Mutational analysis of a nanobody interface on a DUF1273 domain-containing protein

A strand phenylalanine lies in the most distinctive part of this site, among apolar side chains that include two methionines, two valines and a proline. Arginines, a lysine and a histidine lie around this greasy patch, so a binder meets both oily and positively charged surface. The target is a DUF1273 domain-containing protein from Anaeromassilibacillus, and the sequence used may be one domain of it. The binder is a nanobody, a single antibody domain that contacts its target mainly through three loops, CDR1 to CDR3.

Target sequence: MRAGQKGHYKNCCFMGHRDAPDGLYPLLRKEVERHILQCGVNRFFVGTYGNFDRMAASVLGEIKARYPHIRFYQMLAYPPEQEWMELPPGCERAVYPKKLARVPEKAAIPVLNRMVVDASDYVIAYVYRVSNGAYQTWKYARLREQRGLLCINNLAEF

Starting nanobody sequence: QVQLQESGGGLVQAGGSLRLSCTTSGLKFSVNVVSWFRQAPGEEREFVGAIILNFDLPDYADSVKGRFTISRDNAKNTFYLQMNSLKTEDTAVYYCAADSNYGAYYRGPYKYWGQGTQVTVSS

Residues were numbered sequentially along each chain. Structures and binding effects alike were computed, the latter by scoring modelled interfaces; nothing was measured.

The phenylalanine described above is target Phe45. In the starting model, binder Phe55 in CDR2 covered it, while neighbouring CDR2 residues reached target Lys99 on one side and target His8, Tyr9 and Arg43 on the other. CDR3 added a contact from binder Tyr102 to target Ala119. Each round below was compared with the template, meaning the best design up to that point.

The first round introduced p.Phe55Leu in CDR2. The original phenylalanine packed against target Phe45, Met75, Val95, Pro97, Met115, Val116 and Ala119. With this mutation applied, binding to the target was predicted to be strongly reduced, and the template was kept. The model gave no reliable placement for Leu55, so its contacts could not be read. Leucine is smaller and lacks an aromatic ring, and probably filled the apolar surroundings less well.

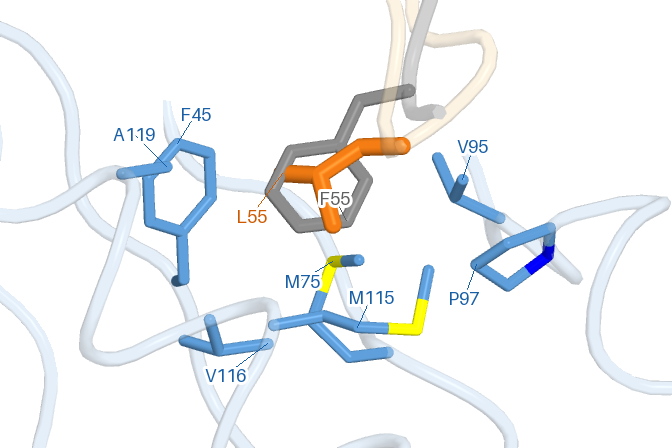
Close-up of p.Phe55Leu, with the old side chain in gray, the new one in orange and target residues Phe45, Met75, Val95, Pro97, Met115, Val116 and Ala119 in blue. Throughout, dashed lines are the polar contacts of just the one model drawn; a bond that most other predictions lack is treated as absent in the text.

The second round combined p.Asp59His in CDR2 with p.Tyr106Asn in CDR3. Asp59 packed on target His8 and Tyr9 and its side chain hydrogen-bonded to the backbone of Tyr9, whereas Tyr106 only grazed target Gln5 and Lys6. For the binder carrying both mutations, the association with the target was predicted to be strongly disfavored relative to the template, which stayed unchanged. Neither new side chain was placed with confidence. Loss of the acidic charge at position 59 may have contributed, but the pair could not be separated.

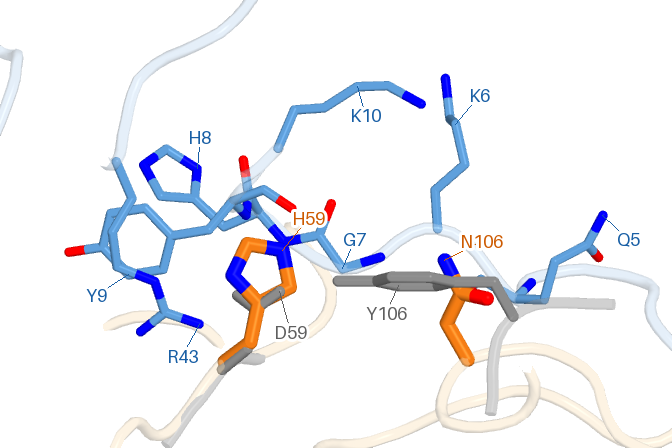
Close-up of p.Tyr106Asn and p.Asp59His, the variant laid onto the earlier design's pose, with target residues Gln5, Lys6, Gly7, His8, Tyr9, Lys10 and Arg43.

The third round paired p.Leu57Phe in CDR2 with p.Arg107Thr in CDR3. Leu57 packed on target Phe45 and Tyr73; Arg107 made only slight contact with target Arg2, Asp121 and Leu149. Under this double variant, interaction with the target was predicted to be strongly disfavoured, so the template stood. The modelled interface was too uncertain to show what Phe57 or Thr107 touched, and the result did not reveal which mutation mattered.

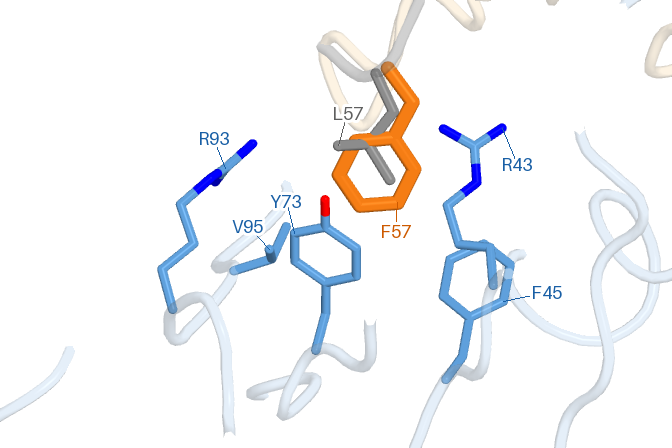
Close-up of p.Leu57Phe, with target residues Arg43, Phe45, Tyr73, Arg93 and Val95.

The fourth round tested p.Leu57Phe alone, again replacing the leucine that lay against target Phe45 and Tyr73. With the single mutation applied, binding was predicted to be strongly reduced, and the template was retained. No trustworthy pose emerged for Phe57. This change was therefore sufficient for a large predicted loss without any change at position 107. The likely reason is size: phenylalanine is bulkier than leucine and may not have been accommodated there.

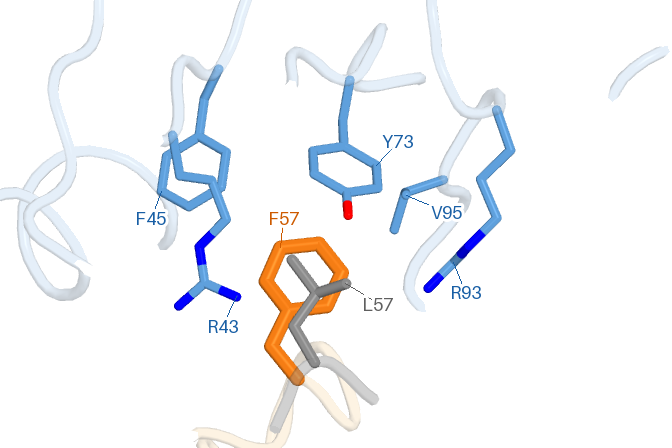
Close-up of p.Leu57Phe as a single mutation, with target residues Arg43, Phe45, Tyr73, Arg93 and Val95.

The fifth round joined p.Asp59Ile to p.Tyr106Phe. As before, Asp59 held the backbone of target Tyr9 and packed on His8 and Tyr9, while Tyr106 lay at the margin near target Gln5 and Lys6. For the binder carrying these mutations, the association was predicted to be strongly disfavored relative to the template, which was not replaced. The new contacts could not be assigned. Isoleucine has no polar side-chain group with which to replace the aspartate's hydrogen bond, a plausible part of the loss, although Phe106 was present too.

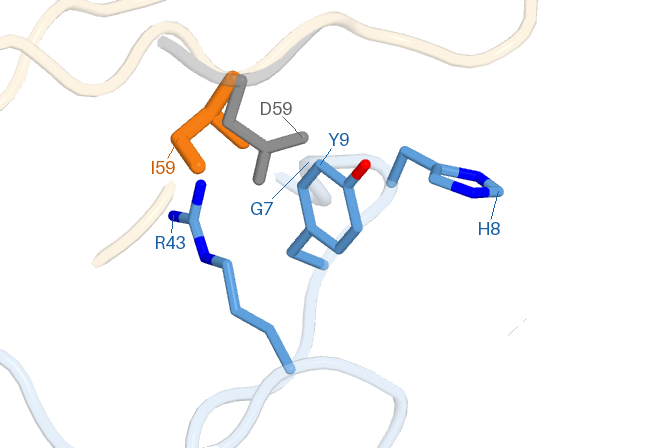
Close-up of p.Asp59Ile, the variant laid onto the earlier design's pose, with target residues Gly7, His8, Tyr9 and Arg43.

The sixth round brought together p.Asn54Leu and p.Phe55Tyr in CDR2 and p.Tyr102Phe in CDR3. Asn54 hydrogen-bonded to target Lys99 and packed on Met115, Phe55 occupied the apolar patch around target Phe45, and Tyr102 packed on target Ala119. Under the triple variant, interaction with the target was predicted to be strongly disfavoured, leaving the template in place. All three replacements lacked a dependable modelled position. Leu54 could not have preserved the side-chain hydrogen bond to Lys99, which may explain part of the drop, but no single mutation was isolated.

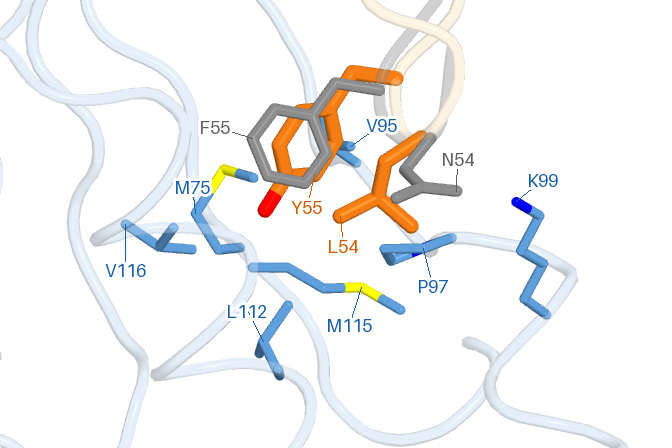
Close-up of p.Phe55Tyr and p.Asn54Leu, the variant laid onto the earlier design's pose, with target residues Met75, Val95, Pro97, Lys99, Leu112, Met115 and Val116.

The seventh round combined p.Phe29Trp in CDR1, p.Phe55His in CDR2 and p.Asn101Arg in CDR3. Phe29 had no stable target contact, Asn101 lay only lightly against target Arg144 and Leu149, and Phe55 packed across the apolar patch. With all three applied, binding was predicted to be strongly reduced, and the template did not change. The new contacts remained unresolved. Histidine is more polar than phenylalanine and probably suited the apolar patch less well, though the other two mutations may also have contributed.

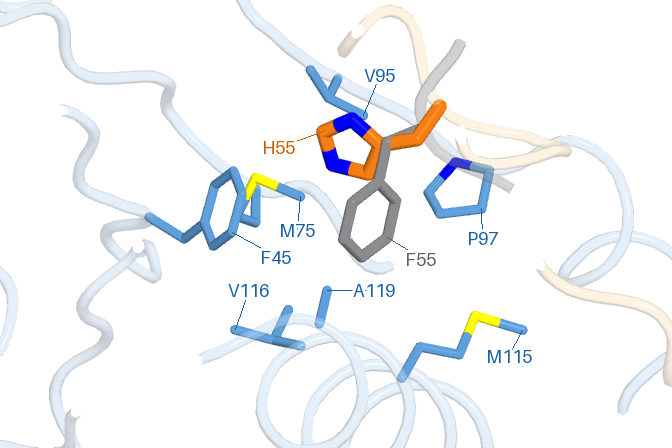
Close-up of p.Phe55His, the variant laid onto the earlier design's pose, with target residues Phe45, Met75, Val95, Pro97, Met115, Val116 and Ala119.

The eighth round combined p.Ile52Leu in CDR2 with p.Tyr102Met and p.Tyr106Ser in CDR3. Ile52 and Tyr102 both packed on target Ala119, while Tyr106 made marginal contact with target Gln5 and Lys6. For this binder, the association with the target was predicted to be strongly favored over the template, and the triple variant became the new template. The pose shifted. Met102 packed on target Met115 and Ala119, Ser106 hydrogen-bonded to target Asp121, and Leu52 made light contacts including Phe45. The backbones of binder Gly103 and target Asp118 also became linked, while the Pro58 backbone lost its bond to target Arg43. Added apolar packing by Met102 may have helped, but credit could not be divided among the three mutations.

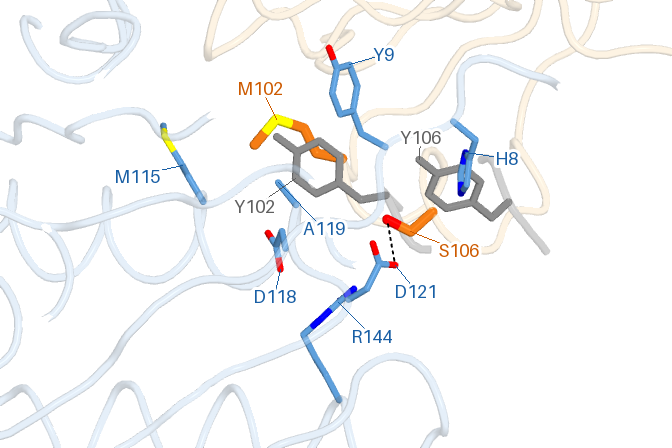
Close-up of p.Tyr102Met and p.Tyr106Ser, with target residues His8, Tyr9, Met115, Asp118, Ala119, Asp121 and Arg144.

The ninth round introduced p.Asp59Asn and p.Arg107Tyr. In the new template, Asp59 packed on target Gly7, His8 and Tyr9, and Arg107 packed on target Leu149 while its side chain hydrogen-bonded to that residue's backbone. Under the double variant, interaction with the target was predicted to be disfavoured, and the template was kept. Asn59 retained packing only on Tyr9, Tyr107 had no steady contact, and binder Tyr105 lost a hydrogen bond to the backbone of target Tyr9. The lost contacts fit the decline, but did not show which mutation caused it.

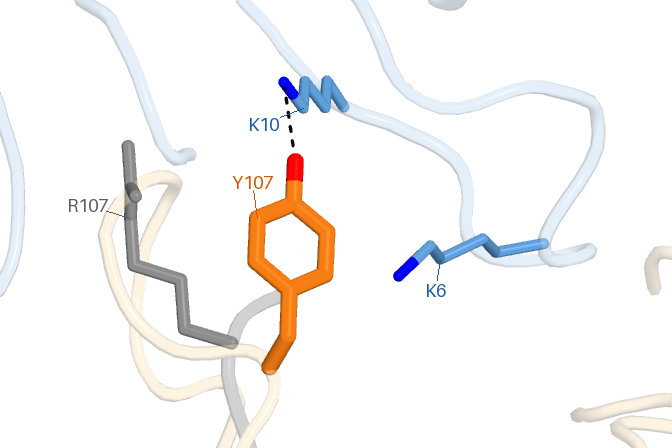
Close-up of p.Arg107Tyr, the old binder laid onto the new pose, with target residues Lys6 and Lys10.

The tenth round changed one CDR3 residue, p.Ser106Leu. Ser106 hydrogen-bonded to target Asp121. With this mutation applied, binding was predicted to be enhanced, and Leu106 was carried forward in the template. The leucine packed on target Ala119, Ser120 and Asp121. Binder Val31 and Pro58 gained backbone hydrogen bonds to target Lys99 and Arg43, respectively, although Met102 lost its packing on Ala119 and Tyr105 its bond to the backbone of Tyr9. Leucine's larger apolar surface probably compensated for the serine's lost hydrogen bond.

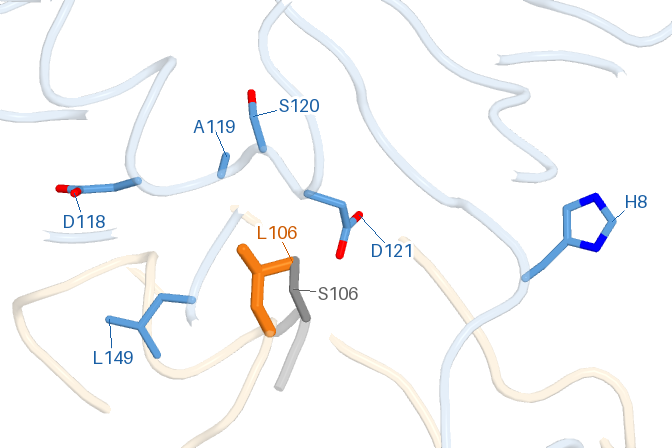
Close-up of p.Ser106Leu, with target residues His8, Asp118, Ala119, Ser120, Asp121 and Leu149.

The eleventh round paired p.Asp59Glu with p.Gly103Glu. Asp59 packed on target Gly7 and Tyr9 and hydrogen-bonded to the backbones of His8 and Tyr9; Gly103 lay lightly against target Asp118 and Arg144. For the binder carrying both glutamates, the association was predicted to be favored over the template, and both were carried forward. Glu59 kept its hold on Tyr9 and formed a salt bridge with target Arg43, while Glu103 formed one with target Arg147 and packed on Leu149. These opposite-charge pairings probably supported the gain, but their separate contributions were unknown.

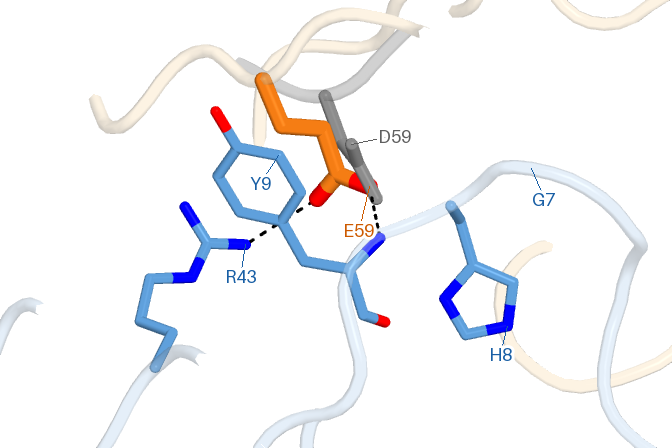
Close-up of p.Asp59Glu, with target residues Gly7, His8, Tyr9 and Arg43.

The twelfth round combined p.Glu59Asp, p.Glu103Arg and p.Leu106Ser. The two glutamates held target Arg43 and Arg147, and the Leu106 backbone hydrogen-bonded to target His8. Under the triple variant, interaction with the target was predicted to be strongly disfavoured, so the template was unchanged. Asp59 still bonded to the backbones of His8 and Tyr9 but lost the salt bridge to Arg43. Arg103 paired with target Asp121 yet sat near the like-charged Arg144, and Ser106 scarcely met Gly7. The charge reversal at position 103 was a likely liability, though not an isolated one.

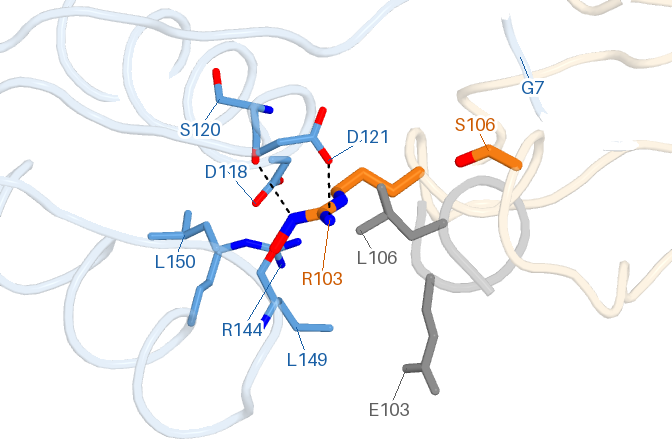
Close-up of p.Leu106Ser and p.Glu103Arg, the old binder laid onto the new pose, with target residues Gly7, Asp118, Ser120, Asp121, Arg144, Leu149 and Leu150.

The thirteenth round joined p.Asn54Tyr and p.Asp56Arg in CDR2 to p.Tyr110Gln in CDR3. Asn54 hydrogen-bonded to target Lys99 and packed on Lys99 and Met115, the Asp56 backbone bonded to target Arg93, and Tyr110 lightly touched target Gln5. With these mutations applied, binding was predicted to be strongly reduced, and the template remained. None of the replacements had a reliable position. Arg56 would have placed positive charge near target Arg93, a possible source of repulsion, but the three effects were inseparable.

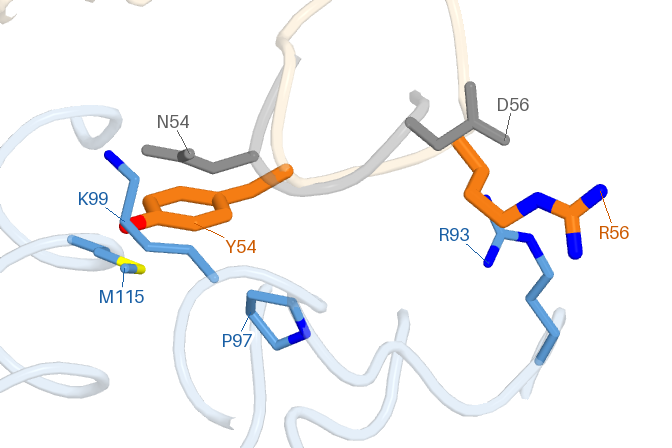
Close-up of p.Asn54Tyr and p.Asp56Arg, the variant laid onto the earlier design's pose, with target residues Arg93, Pro97, Lys99 and Met115.

The fourteenth round made the single CDR3 mutation p.Tyr105Val. Tyr105 packed on target His8 and hydrogen-bonded to Asn11 and Arg43. For this binder, the association was predicted to be strongly disfavored relative to the template, which was retained. The pose shifted, Val105 only brushed target Arg2, and links from binder Asn32 to Lys99 and from the Leu106 backbone to His8 disappeared. Valine cannot form side-chain hydrogen bonds, which probably accounts for part of the loss.

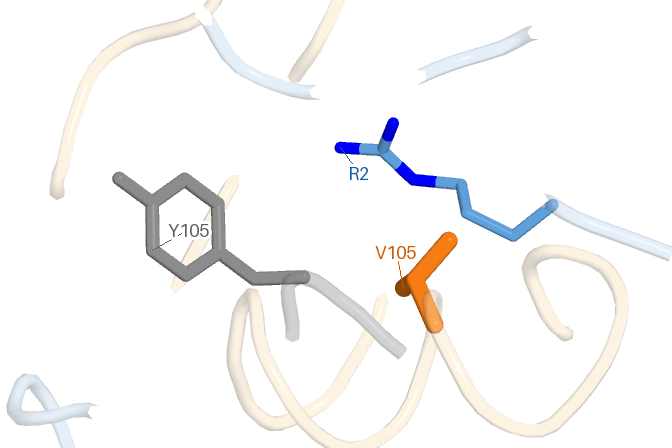
Close-up of p.Tyr105Val, the old binder laid onto the new pose, with target residue Arg2.

The fifteenth round combined p.Glu59Asp with p.Tyr105Ile, altering two residues that both engaged target His8 and Arg43. Under the double variant, interaction with the target was predicted to be strongly disfavoured, and the template was kept. Asp59 still packed on Gly7, His8 and Tyr9 but lost the Arg43 salt bridge, while Ile105 merely skimmed target Gln5. Isoleucine, like valine, could not replace tyrosine's hydrogen bonds; the contribution of Asp59 remained unclear.

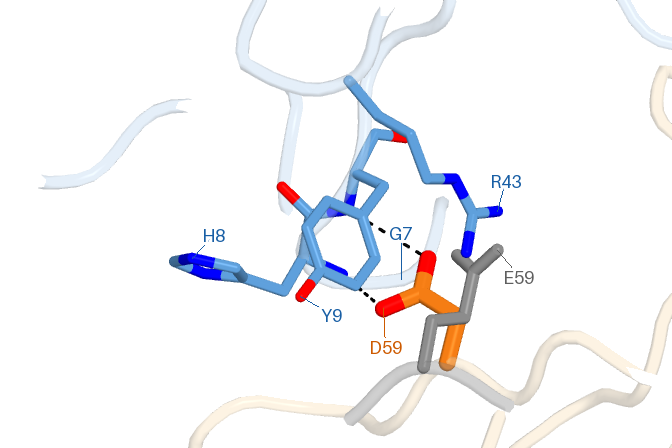
Close-up of p.Glu59Asp, with target residues Gly7, His8, Tyr9 and Arg43.

The sixteenth round introduced p.Tyr110Arg alone, at a CDR3 position that made only slight contact with target Gln5. With this mutation applied, binding was predicted to be strongly reduced, and the template was not replaced. Arg110 had no steady contact. The pose shifted, with the loss of the Asn32 bond to Lys99 and the Glu103 salt bridge to Arg147, despite new packing by Leu52 and Phe55. The contacts did not explain why so peripheral a residue had so large an effect.

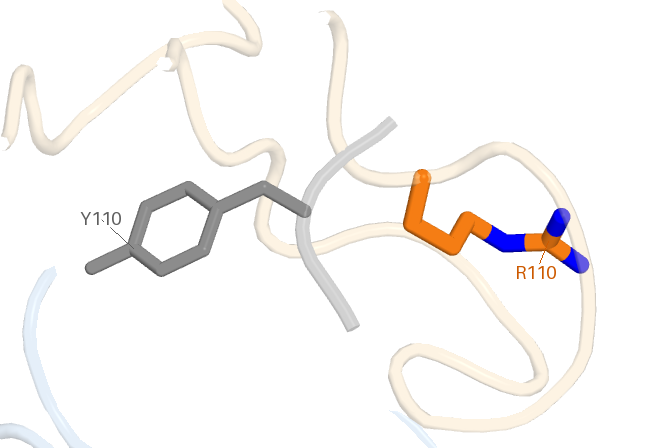
Close-up of p.Tyr110Arg, the old binder laid onto the new pose, with no target residue close enough to be drawn.

The best design was therefore the product of the eleventh round. It differed from the starting nanobody by p.Ile52Leu, p.Asp59Glu, p.Tyr102Met, p.Gly103Glu and p.Tyr106Leu, and its predicted binding was strongly favored over that of the start.

Final nanobody sequence: QVQLQESGGGLVQAGGSLRLSCTTSGLKFSVNVVSWFRQAPGEEREFVGAILLNFDLPEYADSVKGRFTISRDNAKNTFYLQMNSLKTEDTAVYYCAADSNMEAYLRGPYKYWGQGTQVTVSS

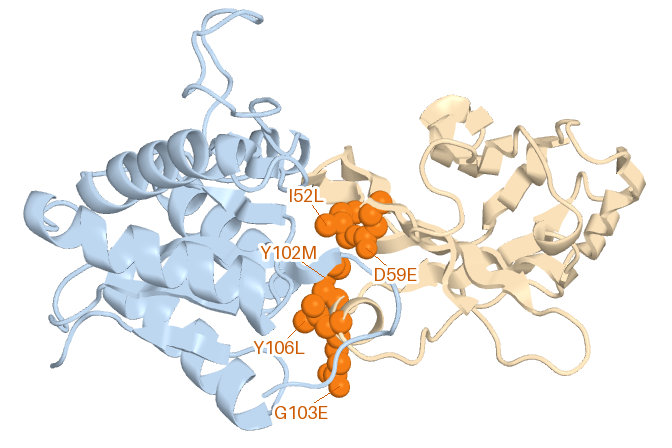
The whole final complex, with the target in pale blue, the binder in pale orange and the side chains that differ from the start as orange spheres.

Overall, the predictions favor a binder that fills the apolar patch around target Phe45 and places acidic groups near the surrounding arginines. Phenylalanine at binder position 55 and leucine at 57 are the clearest requirements in CDR2, since p.Phe55Leu and p.Leu57Phe were each strongly disfavored alone. Asparagine at 54 suits target Lys99 and Met115, although its replacements were tested only in combinations. At 59, an acidic residue is preferred, with glutamate able to reach target Arg43; histidine, isoleucine and asparagine all appeared in disfavored combinations.

In CDR3, tyrosine at 105 should be kept for target His8, Asn11 and Arg43, as valine alone was strongly disfavored. Leucine at 106 was favored over serine in a direct comparison. Methionine at 102 and glutamate at 103 are supported only by combined mutations, as is leucine at 52 in CDR2. Arginine at 103 is best avoided near target Arg144 and Arg147, with the same reservation. Tyrosine at 110 should also be left alone, even though its few contacts do not explain its importance. Finally, added contacts did not guarantee a better prediction: Phe55 gained packing on target Ala119 in several disfavored variants, while important links elsewhere were lost.